# Designing a minibinder for a ribonuclease P protein

The target is the ribonuclease P protein component from a Bacillota bacterium.

Target sequence: MVKKENRLRRRNDFTRVYKKGKSYANKYLVVYVLPNGRAVDRFGFSVGKRVGKAVTRNRMRRRLREICRLHVGLLTPGYDIVVIPRNPALEVDYDTIKRALRHLFHKAGIFRNNQ

Starting binder, 94 residues: EEEEDEDEAEKDEVLQSHAEAVDAFADYKDAAEEGSPDAPAAEERALSRFRRLFEEVAASGDEEYIELVVASSKMIIKPSPKAQEVVESVEAAQ

All structures here are computed, and every verdict on binding comes from a prediction about the interface rather than a measurement.

## The helices near the target's T15, Y18 and K19

What happens with E2Q and H18P? The binder's E2 has no lasting contact, while H18, in its first helix, rests against the target's Y18. Predicted affinity decreases sharply, so the starting binder remains the best design so far. The proline only grazes the target's Y18 and S46, and the binder shifts. Proline cannot donate a backbone hydrogen bond and may distort the helix.

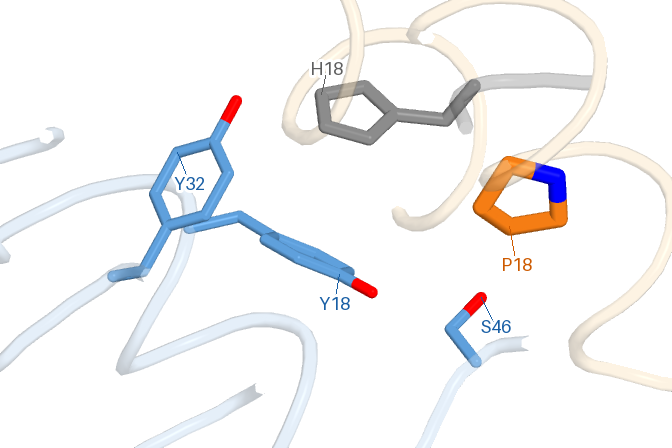
H18P beside the target's Y18, Y32 and S46, with the old side chain gray, the new one orange and target residues blue. These views use one predicted model apiece and draw its polar contacts as dashes; the text goes by what most predictions agree on, which may be fewer bonds.

Can the third helix take Y65A and E67Y? Y65 lies against the target's R11 and T15, and E67 forms a salt bridge with its K19. Predicted affinity holds steady, and the mutant is not kept. In a shifted pose, A65 hardly reaches R11, while Y67 packs against T15 and hydrogen-bonds to K19. One tyrosine may make up for the other.

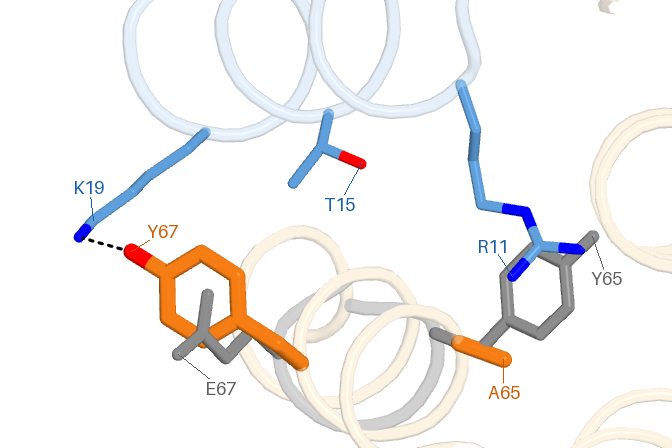
E67Y and Y65A near the target's R11, T15 and K19, with the old binder overlaid on the new pose.

How do Q16Y, E64H and L68E fare together? Q16 touches the target's G48, E64 hydrogen-bonds to its T15, and L68 packs against its Y18. The result is a large decrease in predicted affinity, and all three are dropped. Y16 meets the target's K49, H64 finds no partner, and E68 pairs with K19. As the pose shifts, the binder's L15 also leaves Y18, so lost packing on that ring may contribute.

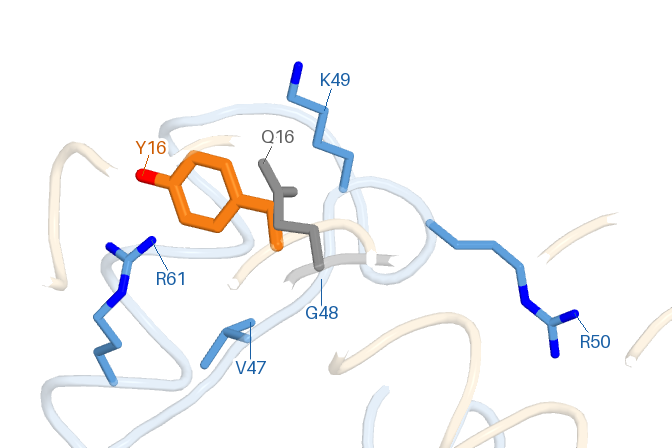
Q16Y with the target's V47, G48, K49, R50 and R61.

## Acidic residues and their neighbors

Does lengthening two acids, through D7E and D27E, matter? D7, in the binder's N-terminal loop, pairs with the target's R7 and touches R9, while D27 pairs with its R86. Predicted affinity is essentially unchanged, and the aspartates stay. E7 bridges both R7 and R9, but E27 only brushes R86, so gain and loss may cancel.

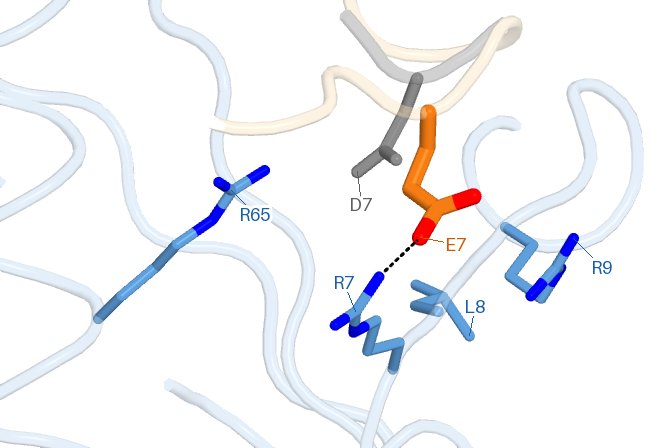
D7E among the target's R7, L8, R9 and R65.

What about E4W with V22M? E4 forms a salt bridge with the target's R9, and V22 touches V30 on the target's sheet. Predicted affinity decreases, and the mutant is set aside. The tryptophan makes no stable contact, and the methionine just grazes the target's Y32. Either the lost charge pair or a poorer fit against the sheet could be responsible.

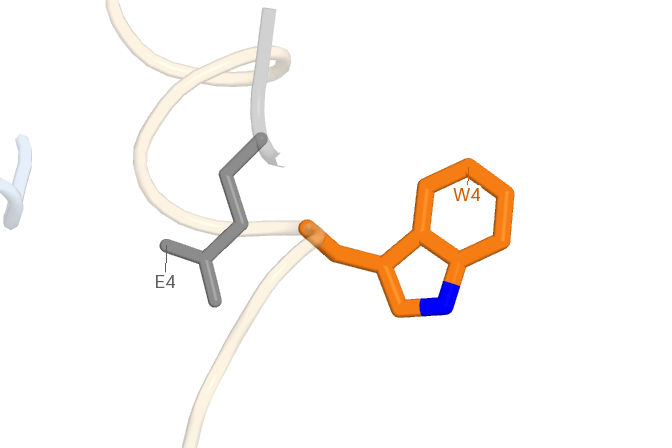
E4W, with the old binder overlaid on the new pose and no target residue near enough to draw.

What follows from E2L, E64D and L68K? E2 is free, E64 bonds to the target's T15, and L68 leans on its Y18. There is no appreciable change in predicted affinity, and the starting design stays. L2 remains free, and in a shifted pose K68 packs against the target's N12, which D64 grazes. New salt bridges from the binder's E10 and D12 may offset the lost contacts.

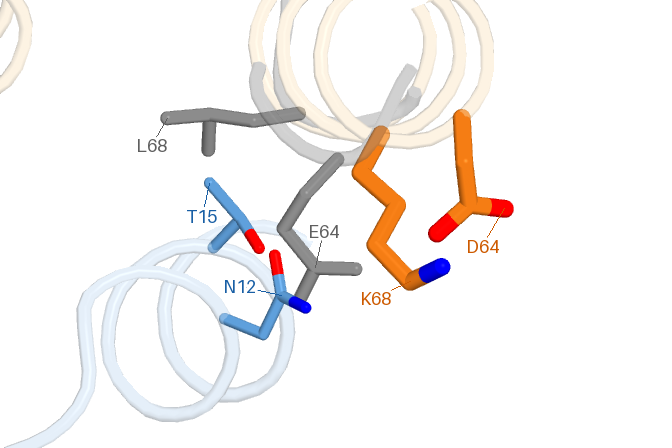
L68K and E64D near the target's N12 and T15, with the old binder overlaid on the new pose.

## The N-terminal loop and the target's arginines

How does the binder respond to E2L, E10R and E20N? E2 has no partner, E10 touches the target's V47 and pairs with R61, and E20 lies against its R50. Predicted affinity decreases steeply, and the mutant is discarded. No reliable binding pose emerges. E2L was tolerated in the previous mutant, so the other substitutions are likelier causes, particularly a positive charge placed beside R61.

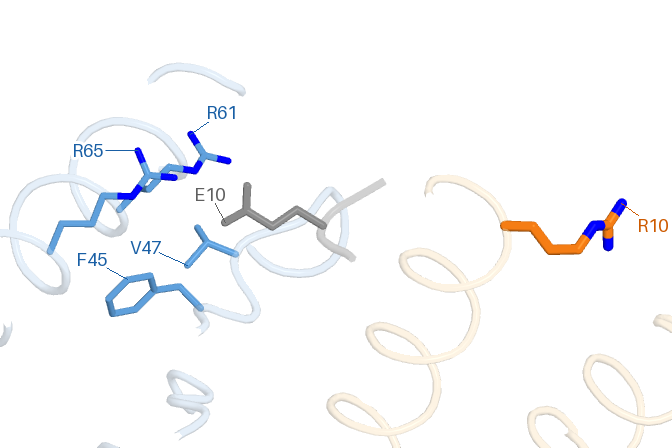
E10R, overlaid on the earlier design's pose, near the target's F45, V47, R61 and R65.

What do D12R, E13D and E20V do? D12 sits against the target's R11, E13 skims its K49, and E20 touches its R50. A large decrease in predicted affinity rules out the trio. The complex cannot be placed with confidence, so new contacts are unknown. Removing two acids and adding an arginine plausibly weakens attraction to this basic surface.

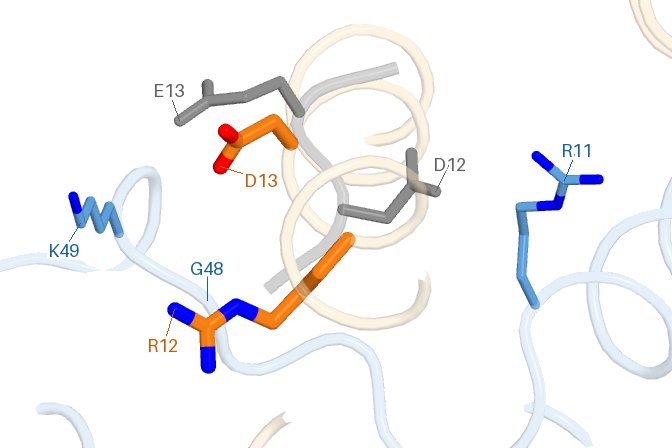
D12R and E13D, overlaid on the earlier design's pose, near the target's R11, G48 and K49.

Where do E1R and Y65L lead? E1 has no regular contact, and Y65 covers the target's R11 and T15. Predicted affinity decreases, so neither is retained. The new arginine is also unengaged, and L65 touches only R11 as the binder shifts. Since alanine at 65 was tolerated alongside E67Y, the cause may be uncompensated loss of T15 packing, or the added positive charge.

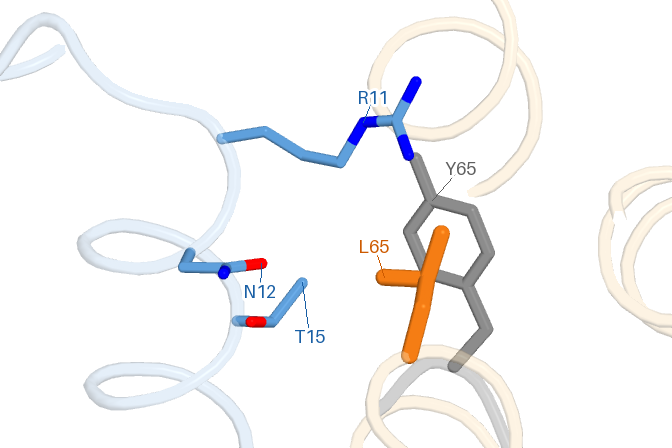
Y65L near the target's R11, N12 and T15.

What is the effect of E8D, A9N and Y65F? E8 hydrogen-bonds to the backbone of the target's R9 and R11 and packs against R10 and R11. A9 bonds to R9's backbone and touches the target's F14, while Y65 meets R11 and T15. Predicted affinity decreases greatly, leaving the starting design in place. D8 disengages, N9 still reaches R9 and F14, and F65 keeps only R11. The loop may fit less well, though E8's backbone bonds also vanished in mutants with unchanged predicted affinity.

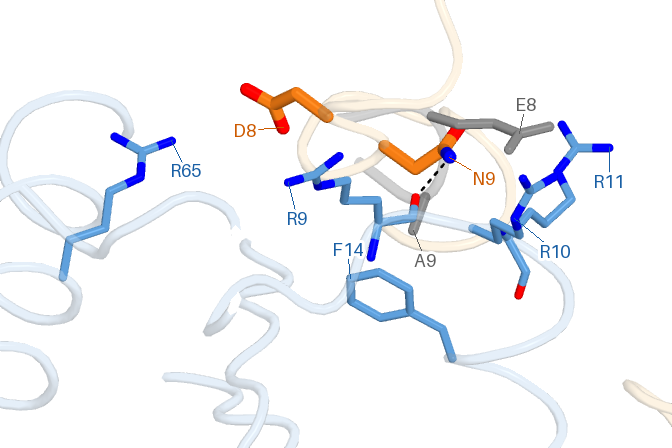
A9N and E8D with the target's R9, R10, R11, F14 and R65.

## The helices along the target's Y18 and sheet

Is there room for E2L, H18F and A19E? E2 is unengaged, H18 contacts the target's Y18, and A19 contacts its R50. Predicted affinity decreases, and the mutant goes no further. L2 stays free, F18 keeps the ring contact, and E19 hydrogen-bonds to the target's Y18 and S46. Partly burying a carboxylate may cost more than those bonds repay, and the binder's L15 also loses the target's R11 and F14.

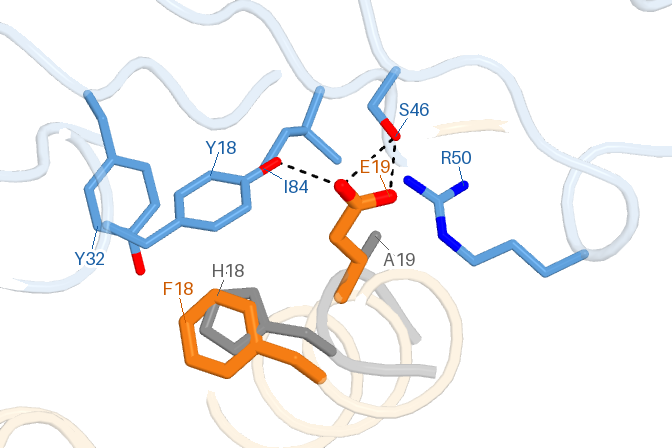
A19E and H18F among the target's Y18, Y32, S46, R50 and I84.

What comes of E2D and V22Y? E2 lacks a partner, and V22 rests on the target's V30. Here the decrease in predicted affinity is large, and the pair is rejected. D2 grazes the target's R62, while Y22 bonds to its S23 and packs against V30 and Y32. Those contacts do not explain the decrease, but both enlargements at 22 pull the binder's A26 off the target's R86, suggesting crowding.

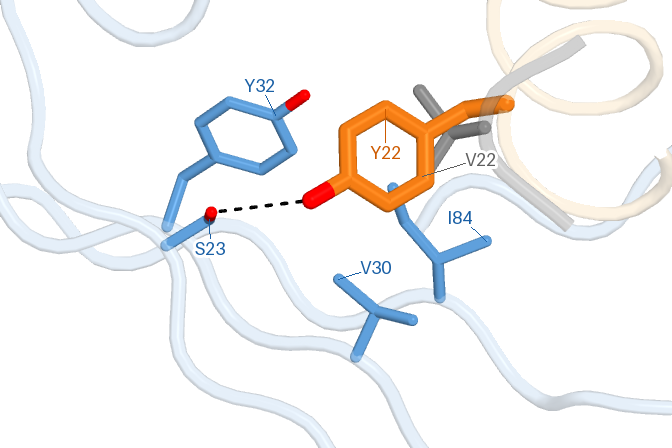
V22Y against the target's S23, V30, Y32 and I84.

How does a mutant with E2M, E3D and L68Y compare? Neither glutamate has a persistent contact, and L68 packs against the target's Y18. Predicted affinity decreases, so the best design so far is unchanged. M2 brushes the target's N58 and R62, D3 is free, and Y68 bonds to its Y32. Losing both the Y18 packing and the binder's E67 salt bridge to K19 may outweigh that bond.

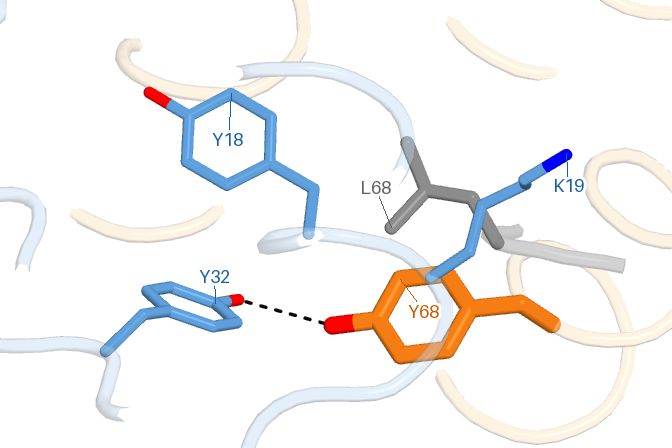
L68Y near the target's Y18, K19 and Y32, with the old binder overlaid on the new pose.

What happens with L15S, A26F and I76V? L15 nestles against the target's R11, F14 and Y18, A26 touches its R86, and I76 skims its Y32. With a decrease in predicted affinity, these are left behind. F26 spreads over the target's S23, A25, V30 and Y32, but S15 and V76 make only glancing contacts, and the pose shifts. Losing the leucine's packing could mask any benefit from the ring.

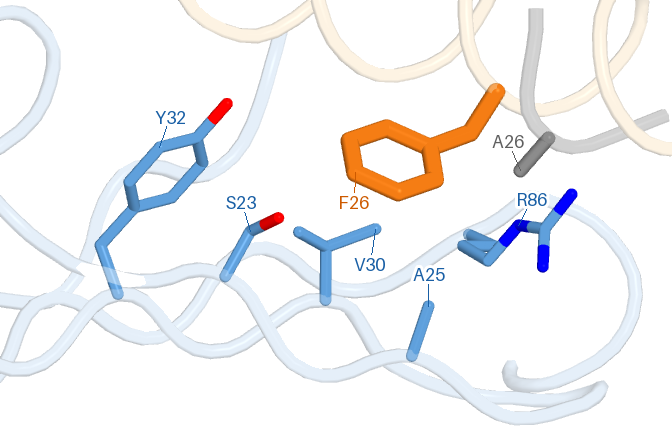
A26F with the target's S23, A25, V30, Y32 and R86.

## The surfaces around the target's R50, R86 and T15

What do D23L and F54L bring? D23 forms salt bridges with the target's R50 and R86 and bonds to the backbone of N87, while F54, in the second helix, has no sustained target contact. Predicted affinity increases, and this mutant becomes the best design so far. L23 packs against the target's V30, I84 and R86, and L54 stays off the interface. Covering nonpolar sheet residues is probably worth more than the lost charge pairs, although F54L could help indirectly.

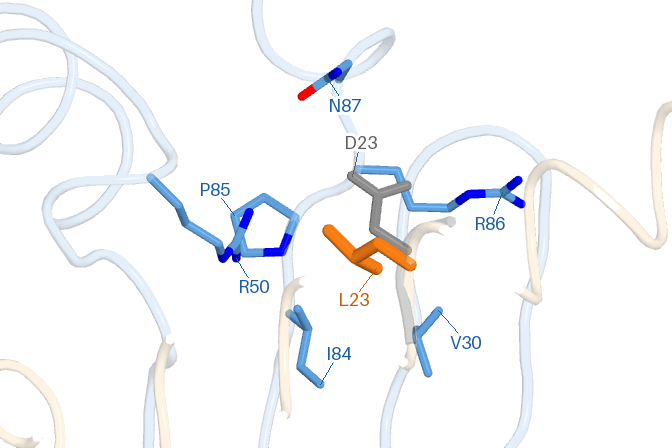
D23L among the target's V30, R50, I84, P85, R86 and N87.

On that background, what about E20R and E64M? E20 lies against the target's R50, and E64 now bonds to its T15 and pairs with K19. Predicted affinity stays about level, and neither substitution is adopted. R20 still touches R50, and M64 packs against the target's R11, N12 and T15. Position 20 may need a long side chain more than a negative charge.

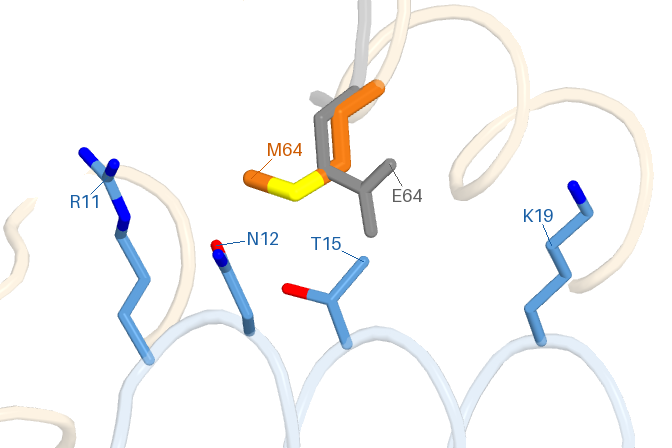
E64M near the target's R11, N12, T15 and K19.

How do A19V, F25Y and A26Y fare? In the best design so far, A19 just skims the target's S46, R50 and I84, F25 has no steady partner, and A26 makes a backbone hydrogen bond with R86. Predicted affinity increases, and all three are kept. V19 packs against the target's Y18, R50 and I84. Y26 retains the R86 bond, covers the target's A25 and V30, and bonds to its S23, while Y25 remains unengaged. Fuller packing is the likely reason, though no substitution is tested alone.

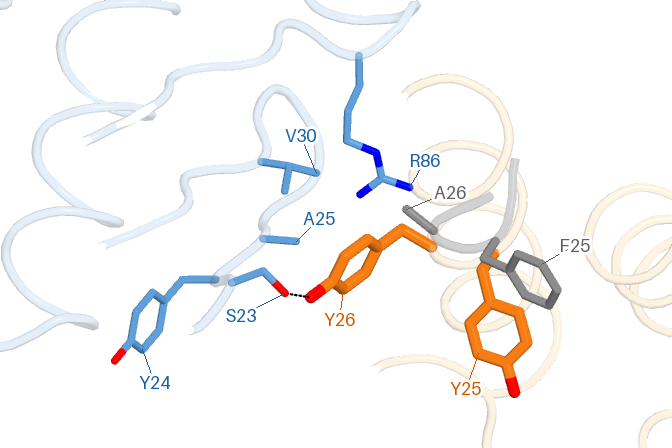
A26Y and F25Y with the target's S23, Y24, A25, V30 and R86.

## What this target wants from a binder

The best design overall carries A19V, D23L, F25Y, A26Y and F54L. Its modelled interface is confident, and its predicted affinity shows a large increase over the start.

Final sequence: EEEEDEDEAEKDEVLQSHVEAVLAYYDYKDAAEEGSPDAPAAEERALSRFRRLLEEVAASGDEEYIELVVASSKMIIKPSPKAQEVVESVEAAQ

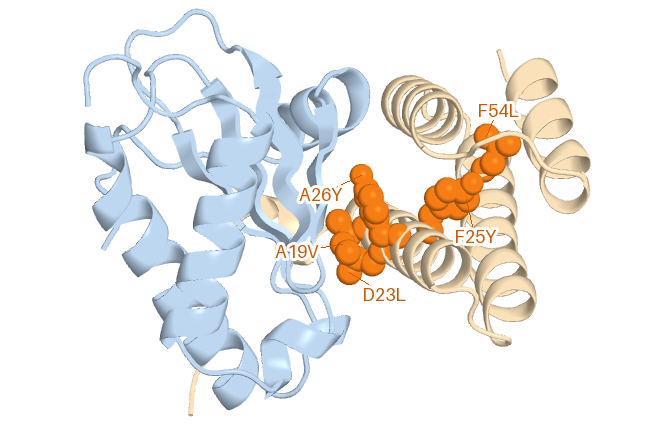
The final complex, with the target pale blue, the binder pale orange and side chains that differ from the start as orange spheres.

The predictions favor an acidic N-terminal loop, spanning binder positions 3 to 12, against the target's R7, R9, R11, R57, R61 and R62. Elsewhere, the binder's D27 and D30 pair with the target's R86, and E67 with its K19.

They also favor nonpolar packing from the first helix: leucine at 15, valine at 19, leucine at 23 and tyrosine at 26, covering the target's Y18, A25, V30 and I84. The binder's H18 and L68 add packing on Y18, while positions 64 and 65 tolerate some variation.

Mutants with arginine at 10 or 12, proline at 18, glutamate at 19, serine at 15, short side chains at 20 or bulky ones at 22 all have lower predicted affinity. Each came with other substitutions, so these are choices to avoid provisionally.